Scientist: The target is an archaeal CRM domain-containing protein, possibly just one domain of it: MGDTSIMSRKVPESIRKEALSHDFQATIRIGKSGITETLLSEIDSQLTSKGIVKIKLNRGLFEKTDIPGVWDYISQETNSILVLARGNVGVLWR

The starting antibody Fv, numbered sequentially along its heavy (H:) and light (L:) chains: VH: EVQLLESGGGLVQPGGSLRLSCAASGFEFIYFQMSWVRQAPGKGLEWVSAISPRGGSTYYADSVKGRFTISRDNSKNTLYLQMNSLRAEDTAVYYCAKFIVSRGSFDFWGQGTLVTVSS VL: DIVMTQSPDSLAVSLGERATINCKSSQSLYVSNLGKDNLAWYQQKPGQPPKLLIYWASTRESGVPDRFSGSGSGTDFTLTISSLQAEDVAVYYCQQALSYPVTFGQGTKVEIK

In silico complex, binder last:
């Protein structure tokens, strides 16, 4: 059975509230090395252990028009749900 | 500056084939899902096909399934549409479009290339 | 397939007046993971490709004049041009990408009265 949904996973309201919380701190920063296999593995590890991860992109690393695609790409590569994407800040849940 | 430039359109007889190309520049092509969207003369927009950033997943409108093949070459920043068994109803301007999955929207479109299928 | 139905098919509006275009989807377009409706609006002028105006039902794309606004949720959406300008003569399309196939409304032609 093929999945026809482009974006269909239900996100608990508690997860959305956590993602927006001022107290929720980034634990991963993406720098000059970009989106590497090692980085994706670290994201996967935090998703497996904590279920949720906040990520910051270094300023100037990507053009503004690329940033939405970067979040979509990371979400796809880690089989996770993008619950917040605000400029250089993103939150993934799995 | 984002640019999408389609080419390969032209006049073809029913049952014929064409291959469309879309040269992309001004953005990191590999991060984006890409689509072909067509517009028959005087008609509305019809989504045709989509391909994931790495090419692992492809999707097709029922009207073209089995006849059209979408592909991409990320080393050349180029999107393709192989169109086989063309029919008169495939006559349209074909647009290459950059898709943002989380926004459900096409934020940049090429100028289009005209495909005319006529005896 | 999710059917997108626009109304009206065409409308004529005096320069400087408000234009209102409605779009109805056959299913809810709400996406819980982002808390947004998956609804976009496009403008297409003669001889040009479509141009993105609004995504997430109400978020204006960068560079789009603030006279363009989107509203609505679920299945009922509206594009409003608060003060129609001559350069706004175009066909407007709504679009969903909640599920494949991606589908567009049939278009609404806006003209100056």
């Amino acid at each position: 059975m093929g999945d026809t949904s482009i974006m269909s996973r239900k996100v608990p309201e508690s997860i959305r509230k956590e993602a927006l919380s001022h107290d929720f701190q980034a634990t991963i920063r993406i720098g000059k090395s970009g989106i590497t296999e090692t980085l994706l593995s670290e994201i996967d590890s935090q998703l497996t252990s904590k279920g949720i991860v906040k990520i910051k992109l270094n300023r100037g690393l990507f053009e503004k028009t690329d940033i939405p695609g970067v979040w979509d790409y990371i979400s796809q590569e880690t089989n996770s749900i993008l619950v917040l994407a605000r400029g250089n800040v993103g939150v993934l849940w799995r | 500056e984002v640019q999408l430039l389609e080419s390969g359109g032209g006049l073809v007889q029913p049952g014929g084939s064409l291959r469309l190309s879309c040269a992309a520049s001004g953005f990191e092509f590999i991060y984006f899902q890409m689509s072909w969207v067509r517009q028959a003369p005087g008609k509305g927009l019809e989504w045709v096909s989509a391909i994931s950033p790495r090419g692992g997943s492809t999707y097709y409108a029922d009207s073209v399934k089995g006849r059209f093949t979408i592909s991409r070459d990320n080393s050349k920043n180029t999107l393709y549409l192989q169109m086989n068994s063309l029919r008169a109803e495939d006559t349209a301007v074909y647009y290459c479009a950059k898709f943002i999955v989380s926004r459900g929207s096409f934020d940049f479109w090429g100028q289009g290339t005209l495909v005319t299928v006529s005896s | 397939d999710i059917v997108m139905t626009q109304s009206p098919d065409s409308l004529a509006v005096s320069l400087g007046e408000r234009a209102t275009i409605n779009c109805k989807s056959s299913q809810s377009l709400y996406v819980s993971n982002l808390g947004k409706d998956n609804l976009a609006w496009y403008q297409q002028k003669p001889g040009q490709p479509p141009k993105l105006l609004i995504y997430w039902a109400s978020t204006r794309e960068s560079g789009v004049p603030d006279r363009f606004s989107g509203s609505g949720s679920g299945t009922d959406f509206t594009l409003t041009i608060s003060s129609l300008q001559a350069e706004d003569v175009a066909v407007y399309y709504c679009q969903q990408a909640l599920s494949y196939p991606v589908t567009f409304g049939q278009g609404t032609k806006v003209e100056i009265k």

Colleague: All structures and binding effects here are computed predictions rather than measurements.

Scientist: Does L:S99E make the antibody bind better?

Colleague: No, predicted binding stays about the same. Serine and glutamate at this CDR-L3 position both only graze the target's T4, S5 and I6, while L:L34 loses contact with target M7. The starting design remains the current lead.

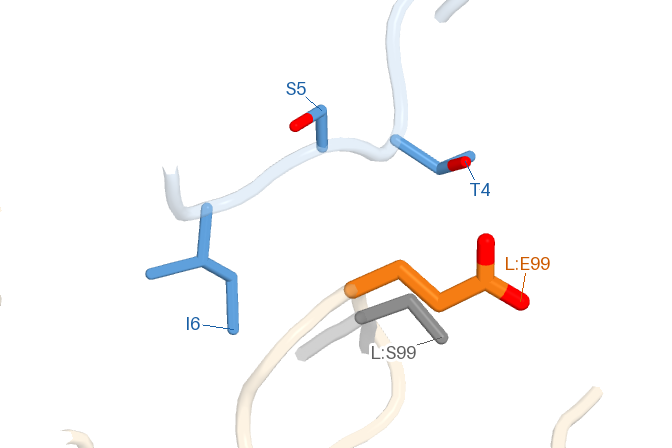
L:S99E beside target T4, S5 and I6, with the old side chain gray, the new one orange and target residues blue. Throughout, dashed lines are the polar contacts of just the one model drawn; the text goes by what most predictions agree on, which may be fewer bonds.

Scientist: Is L:L98I expected to enhance or reduce affinity?

Colleague: To enhance it, so it becomes the current lead. This CDR-L3 residue keeps its backbone hydrogen bond to target I6, and L:N33 gains packing against M7. Isoleucine branches closer to the backbone, which may help settle the loops here.

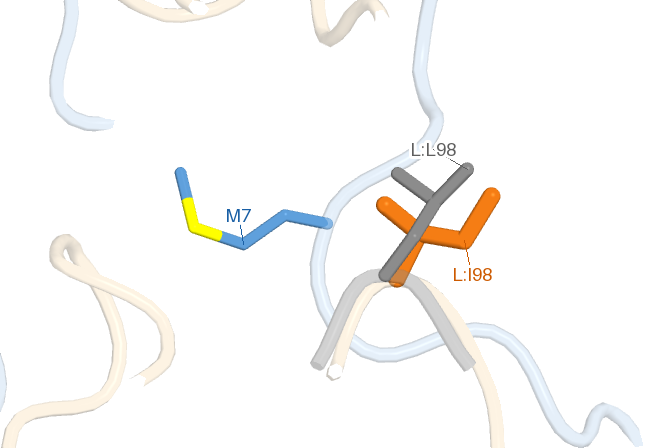
L:L98I with target M7.

Scientist: Would you expect L:L34I+L:G35M to help engage the target?

Colleague: No, it should hinder engagement. In CDR-L1, leucine lies against the target's L82, V83 and L84 strand, whereas isoleucine merely brushes M7. Methionine adds packing on R16, but L:S32 loses hydrogen bonds to the R9 and V11 backbone. The loop seems to fit less well, so we drop the pair.

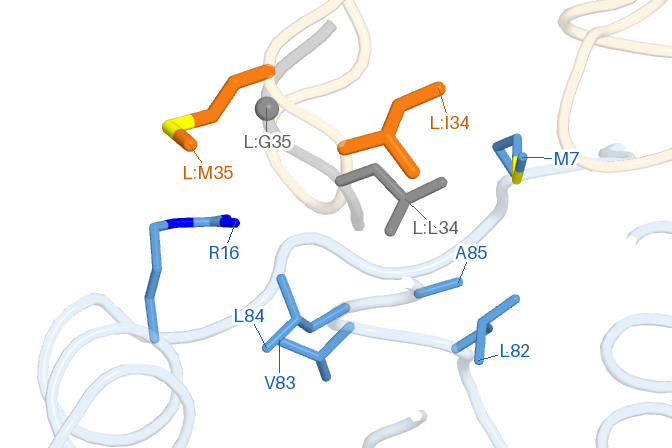
L:L34I+L:G35M near target M7, R16 and L82 to A85.

Scientist: Does H:E28H+H:R54K+L:G35D improve binding?

Colleague: No, the prediction hardly moves, and the current lead stays. Histidine in CDR-H1 replaces a like-charge encounter with target D66 by a hydrogen bond. Lysine in CDR-H2 preserves arginine's salt bridge to E77 and packing on Y73, and aspartate only skims R16. L:N33 loses M7, so gains and losses may cancel.

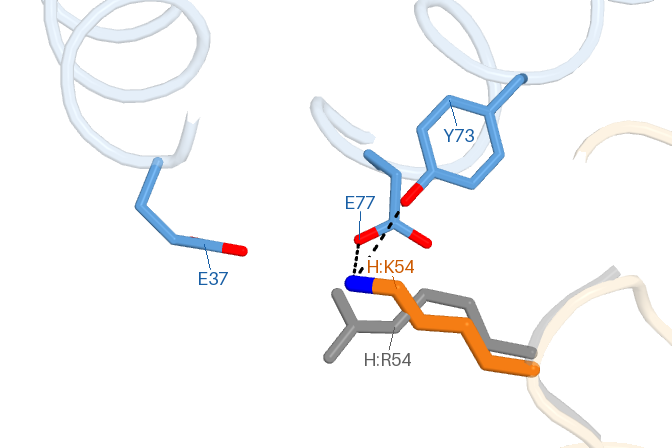
H:R54K with target E37, Y73 and E77.

Scientist: Should H:E28R+L:G35K raise or lower affinity?

Colleague: It is expected to lower it, so neither is kept. Arginine reaches target F62 and the L61 backbone, but lysine puts a positive charge beside R16, where glycine had little contact. CDR-L1 also loses packing on M7 and V83. Repulsion may contribute, though the substitutions aren't tested separately.

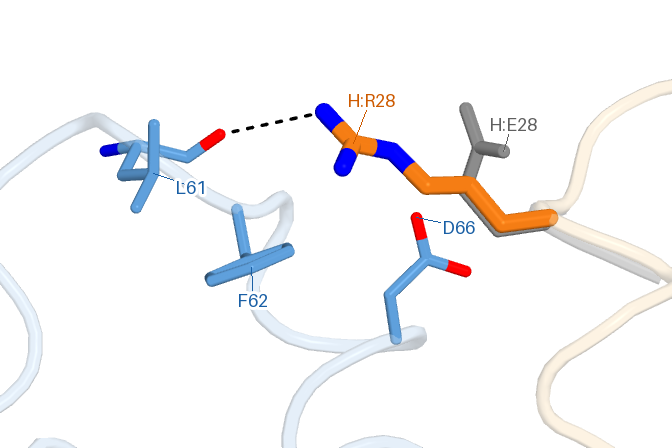
H:E28R with target L61, F62 and D66.

Scientist: Would H:Q33N help the antibody engage?

Colleague: Predicted engagement seems unaffected. The shorter amide in CDR-H1 hydrogen-bonds to target Q76, where glutamine had no steady contact. However, L:S32 loses its bond to R9 and L:N33 its packing on M7, perhaps offsetting that. We keep the current lead.

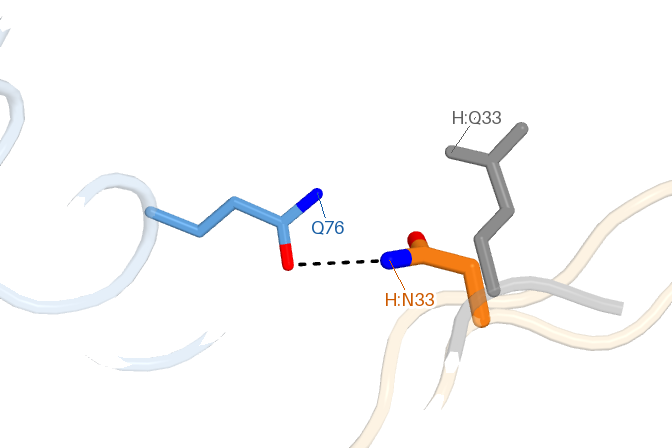
H:Q33N with target Q76.

Scientist: Does H:F27H+H:R54K+H:V101N give better binding?

Colleague: No, predicted binding is far worse, and we discard it. Histidine in CDR-H1 loses phenylalanine's faint touch on target D66, while lysine still pairs with E77. In CDR-H3, asparagine retains valine's D72 contacts but loses M7. The pose shifts, and H:I100 leaves P68. Since H:R54K appeared in a neutral round, I suspect the two hydrophobic-to-polar changes.

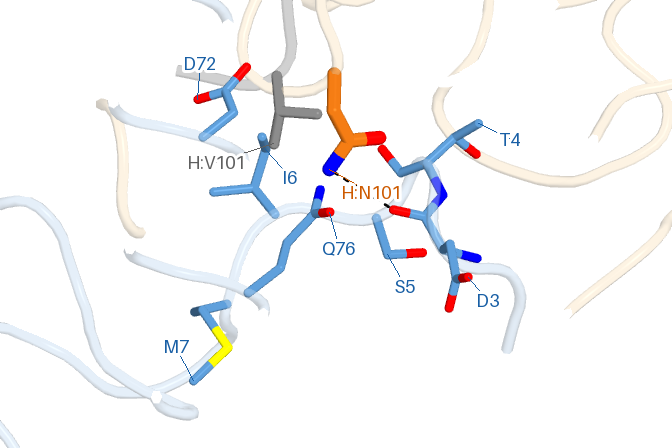
H:V101N among target D3 to M7, D72 and Q76.

Scientist: Is H:Y31T+L:V31E+L:L34T likely to enhance affinity or reduce it?

Colleague: It is expected to reduce it sharply, with no reliable pose, so the current lead stands. The CDR-H1 tyrosine covered target I35, F62, G69, V70 and Y73. In CDR-L1, valine covered M7 and leucine the L82 to L84 strand. Small polar or charged replacements probably suit these largely nonpolar surfaces poorly.

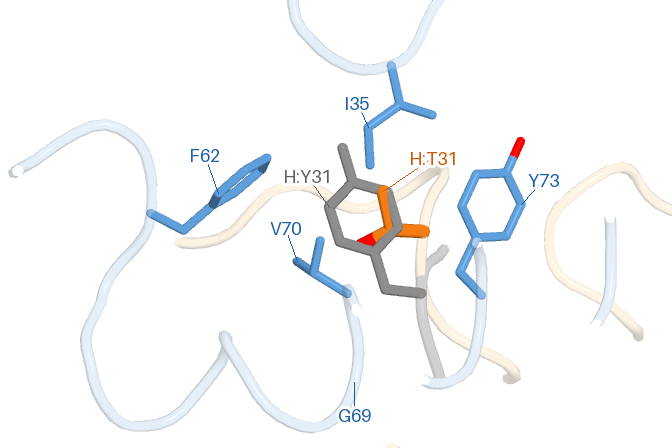
H:Y31T with target I35, F62, G69, V70 and Y73.

Scientist: Would you expect H:E28A+L:L34F to aid engagement?

Colleague: Yes, it should help, and it becomes the current lead. Alanine keeps the backbone hydrogen bond to target D66 without bringing a negative charge beside it. Phenylalanine packs on M7 and L82, where leucine covered L82 to L84. H:R54 gains a salt bridge to E37, while L:N33 loses I81. Charge relief and aromatic packing are both plausible reasons, but neither is isolated.

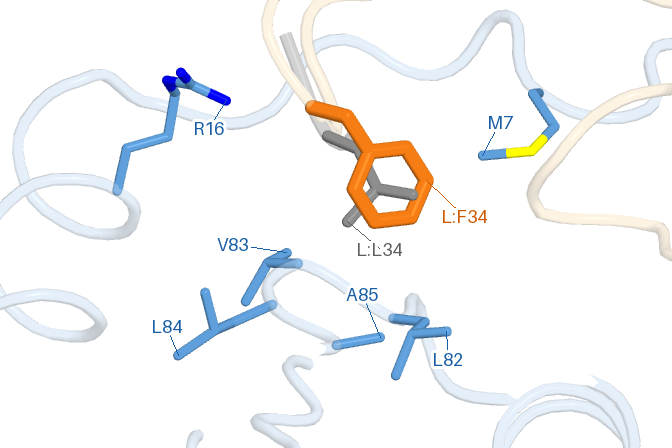
L:L34F near target M7, R16 and L82 to A85.

Scientist: Does H:R54N+H:I100N strengthen binding?

Colleague: No, it is predicted to bind far worse, and no convincing complex emerges. Arginine paired with target E37 and E77 and lay against Y73, while the CDR-H3 isoleucine rested on P68. Short, neutral asparagine offers neither the charge nor the hydrophobic surface, which may explain it. Both originals stay.

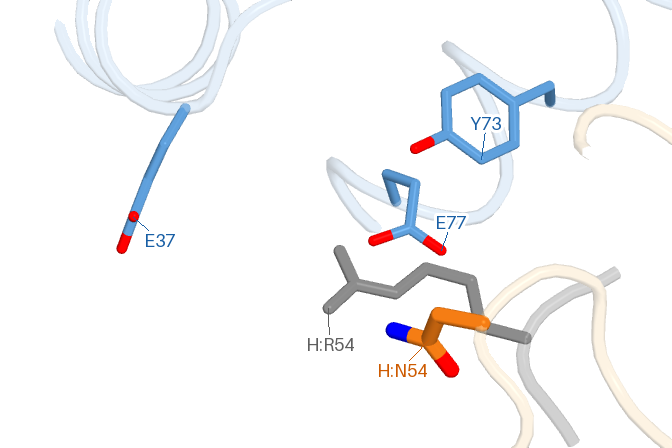
H:R54N with target E37, Y73 and E77.

Scientist: Which way should H:Q33N+L:N38S+L:S99E move affinity?

Colleague: It is expected to rise, and all three join the current lead. Asparagine again hydrogen-bonds to target Q76. Serine in CDR-L1 grazes M7, where its predecessor had no steady contact, and glutamate still only skims T4 to I6. H:F99 gains packing on I6. H:Q33N and L:S99E were each neutral alone in earlier designs, so the gain could reflect L:N38S, the combination or the changed background.

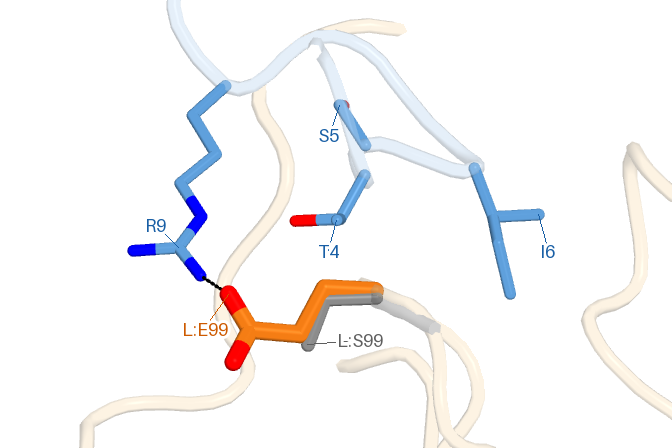
L:S99E with target T4, S5, I6 and R9.

Scientist: Would H:R103A+L:Y30L+L:Y100E help it engage?

Colleague: No, it should hinder engagement severely, so none is kept. Alanine in CDR-H3 loses arginine's packing on target P68, and leucine in CDR-L1 loses faint contacts with R9 and R16. The CDR-L3 tyrosine packed on T4 and I6 and bonded backbone to backbone with T4, whereas glutamate just brushes M1 and G2. H:F99 and H:I100 also lose their packing, suggesting a looser hold on both I6 and P68.

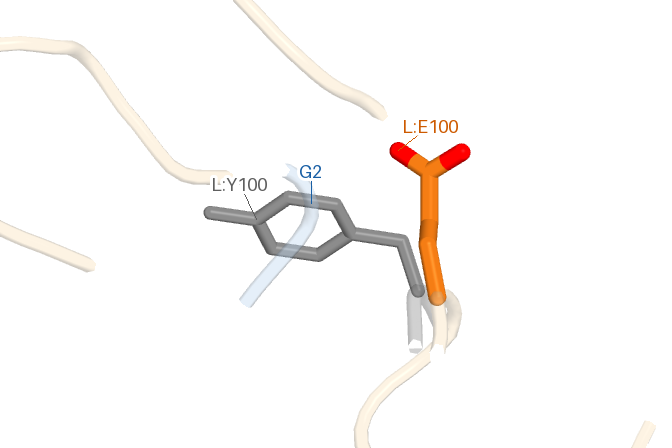
L:Y100E near target G2, with the old binder laid onto the new pose.

Scientist: Does L:Y30F make it bind better?

Colleague: No, computed binding is about the same, leaving the current lead in place. Tyrosine only grazed target R9 and R16, and phenylalanine makes no steady contact, so the hydroxyl seems dispensable.

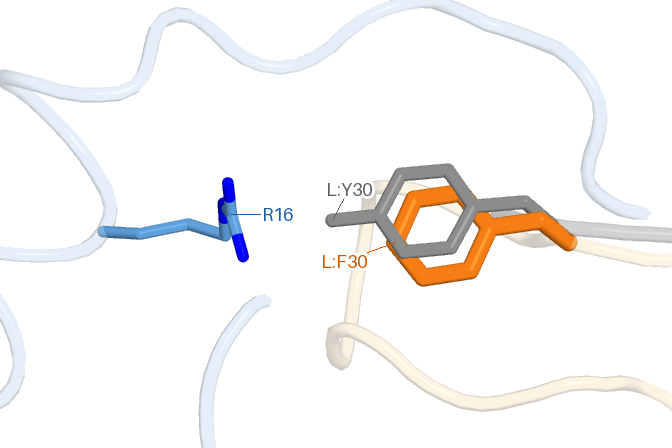
L:Y30F with target R16.

Scientist: Is H:F99M expected to be affinity-enhancing or affinity-reducing?

Colleague: Neither, so we retain phenylalanine. Both side chains pack on target I6 from CDR-H3, suggesting that hydrophobic bulk serves without a ring. Nearby, L:I98 gains a backbone bond to M7 and L:Y100 loses packing on T4.

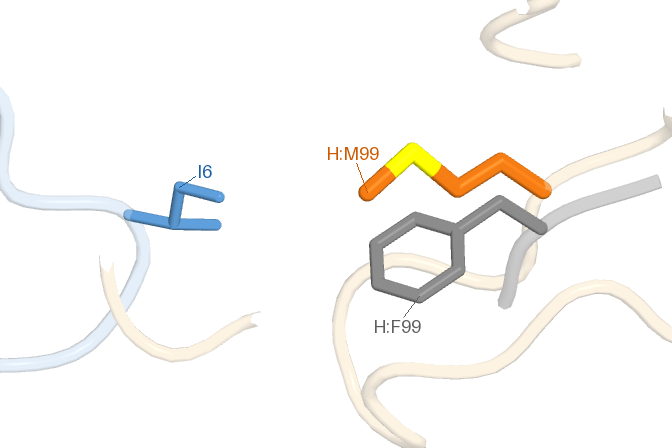
H:F99M with target I6.

Scientist: Would you expect H:A28G+H:Y31K+L:F34V to help?

Colleague: No, it should hurt engagement badly, and the antibody can't be placed with confidence. Glycine may loosen the backbone that bonded to target D66. Lysine puts a charge where tyrosine covered I35, F62, V70 and Y73, and valine may be too short to span M7 and L82 to L84. Their shares are unknown, and the current lead stays.

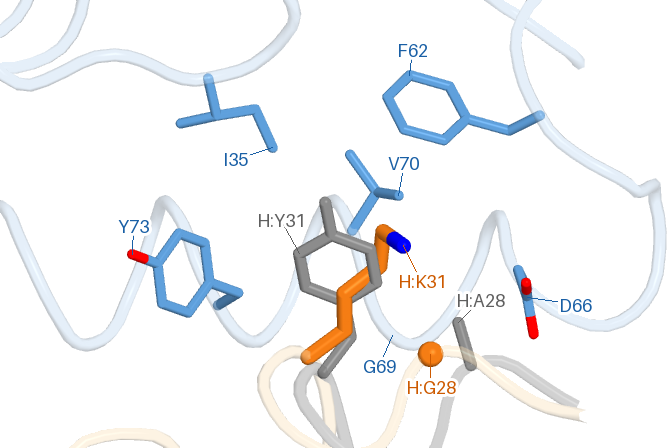
H:Y31K+H:A28G with target I35, F62, D66, G69, V70 and Y73.

Scientist: Does H:F99S+L:F34M improve binding?

Colleague: No, modelled binding is far worse, so we reject it. Serine loses target I6, and methionine only skims L82 and V83, where phenylalanine packed on M7 and the strand. L:N33 regains I81, but H:V101 loses packing on D72. Thinning two hydrophobic contacts at once probably costs too much.

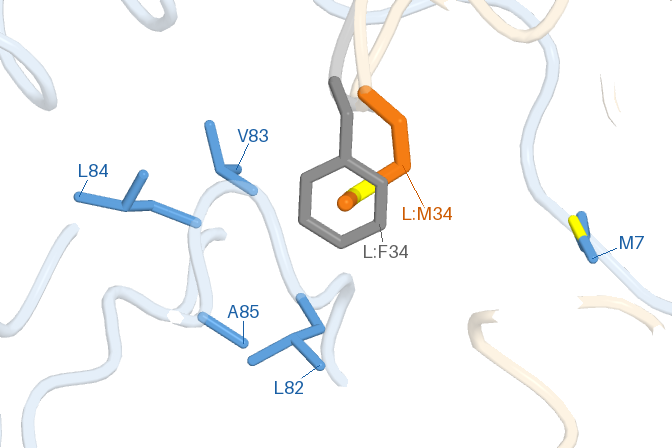
L:F34M near target M7 and L82 to A85.

Scientist: Which design comes out best overall?

Colleague: The one carrying H:E28A+H:Q33N+L:L34F+L:N38S+L:L98I+L:S99E. It has a confidently modelled interface and is predicted to bind far better than the start: VH: EVQLLESGGGLVQPGGSLRLSCAASGFAFIYFNMSWVRQAPGKGLEWVSAISPRGGSTYYADSVKGRFTISRDNSKNTLYLQMNSLRAEDTAVYYCAKFIVSRGSFDFWGQGTLVTVSS VL: DIVMTQSPDSLAVSLGERATINCKSSQSLYVSNFGKDSLAWYQQKPGQPPKLLIYWASTRESGVPDRFSGSGSGTDFTLTISSLQAEDVAVYYCQQAIEYPVTFGQGTKVEIK

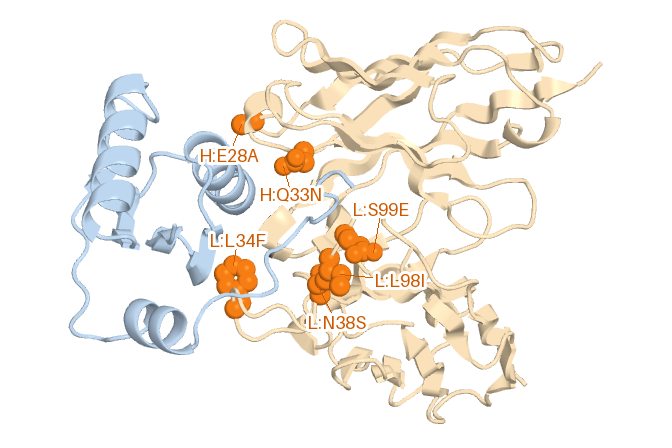
The final complex, with the target pale blue, the binder pale orange and side chains that differ from the start as orange spheres.

Scientist: What does this target want from a binder?

Colleague: The predictions favor hydrophobic cover with well-placed polar bonds, though much of the evidence comes from combined substitutions. Around the target's helices, they favor aromatic H:Y31 against I35, F62, V70 and Y73, a positive side chain at H:54 for E77, and H:I100 and H:R103 against P68. Small, uncharged H:A28 suits D66, while H:V101 and H:S102 bond to D72, and H:N33 to Q76.

Along the target's N-terminal loop, they favor backbone pairing from L:I98 and L:Y100, with that tyrosine and phenylalanine or methionine at H:99 covering I6. L:V31 and L:F34 cover M7, and L:F34 also spans L82 to L84, while L:S32 bonds to the R9 to V11 backbone.

Phenylalanine or leucine at L:34 fares best, since every design with isoleucine, valine, threonine or methionine there is predicted to be worse. The predictions also argue against bulky replacements for L:G35 beside R16, removing the charge facing E77, and putting small polar or charged residues at the hydrophobic contacts.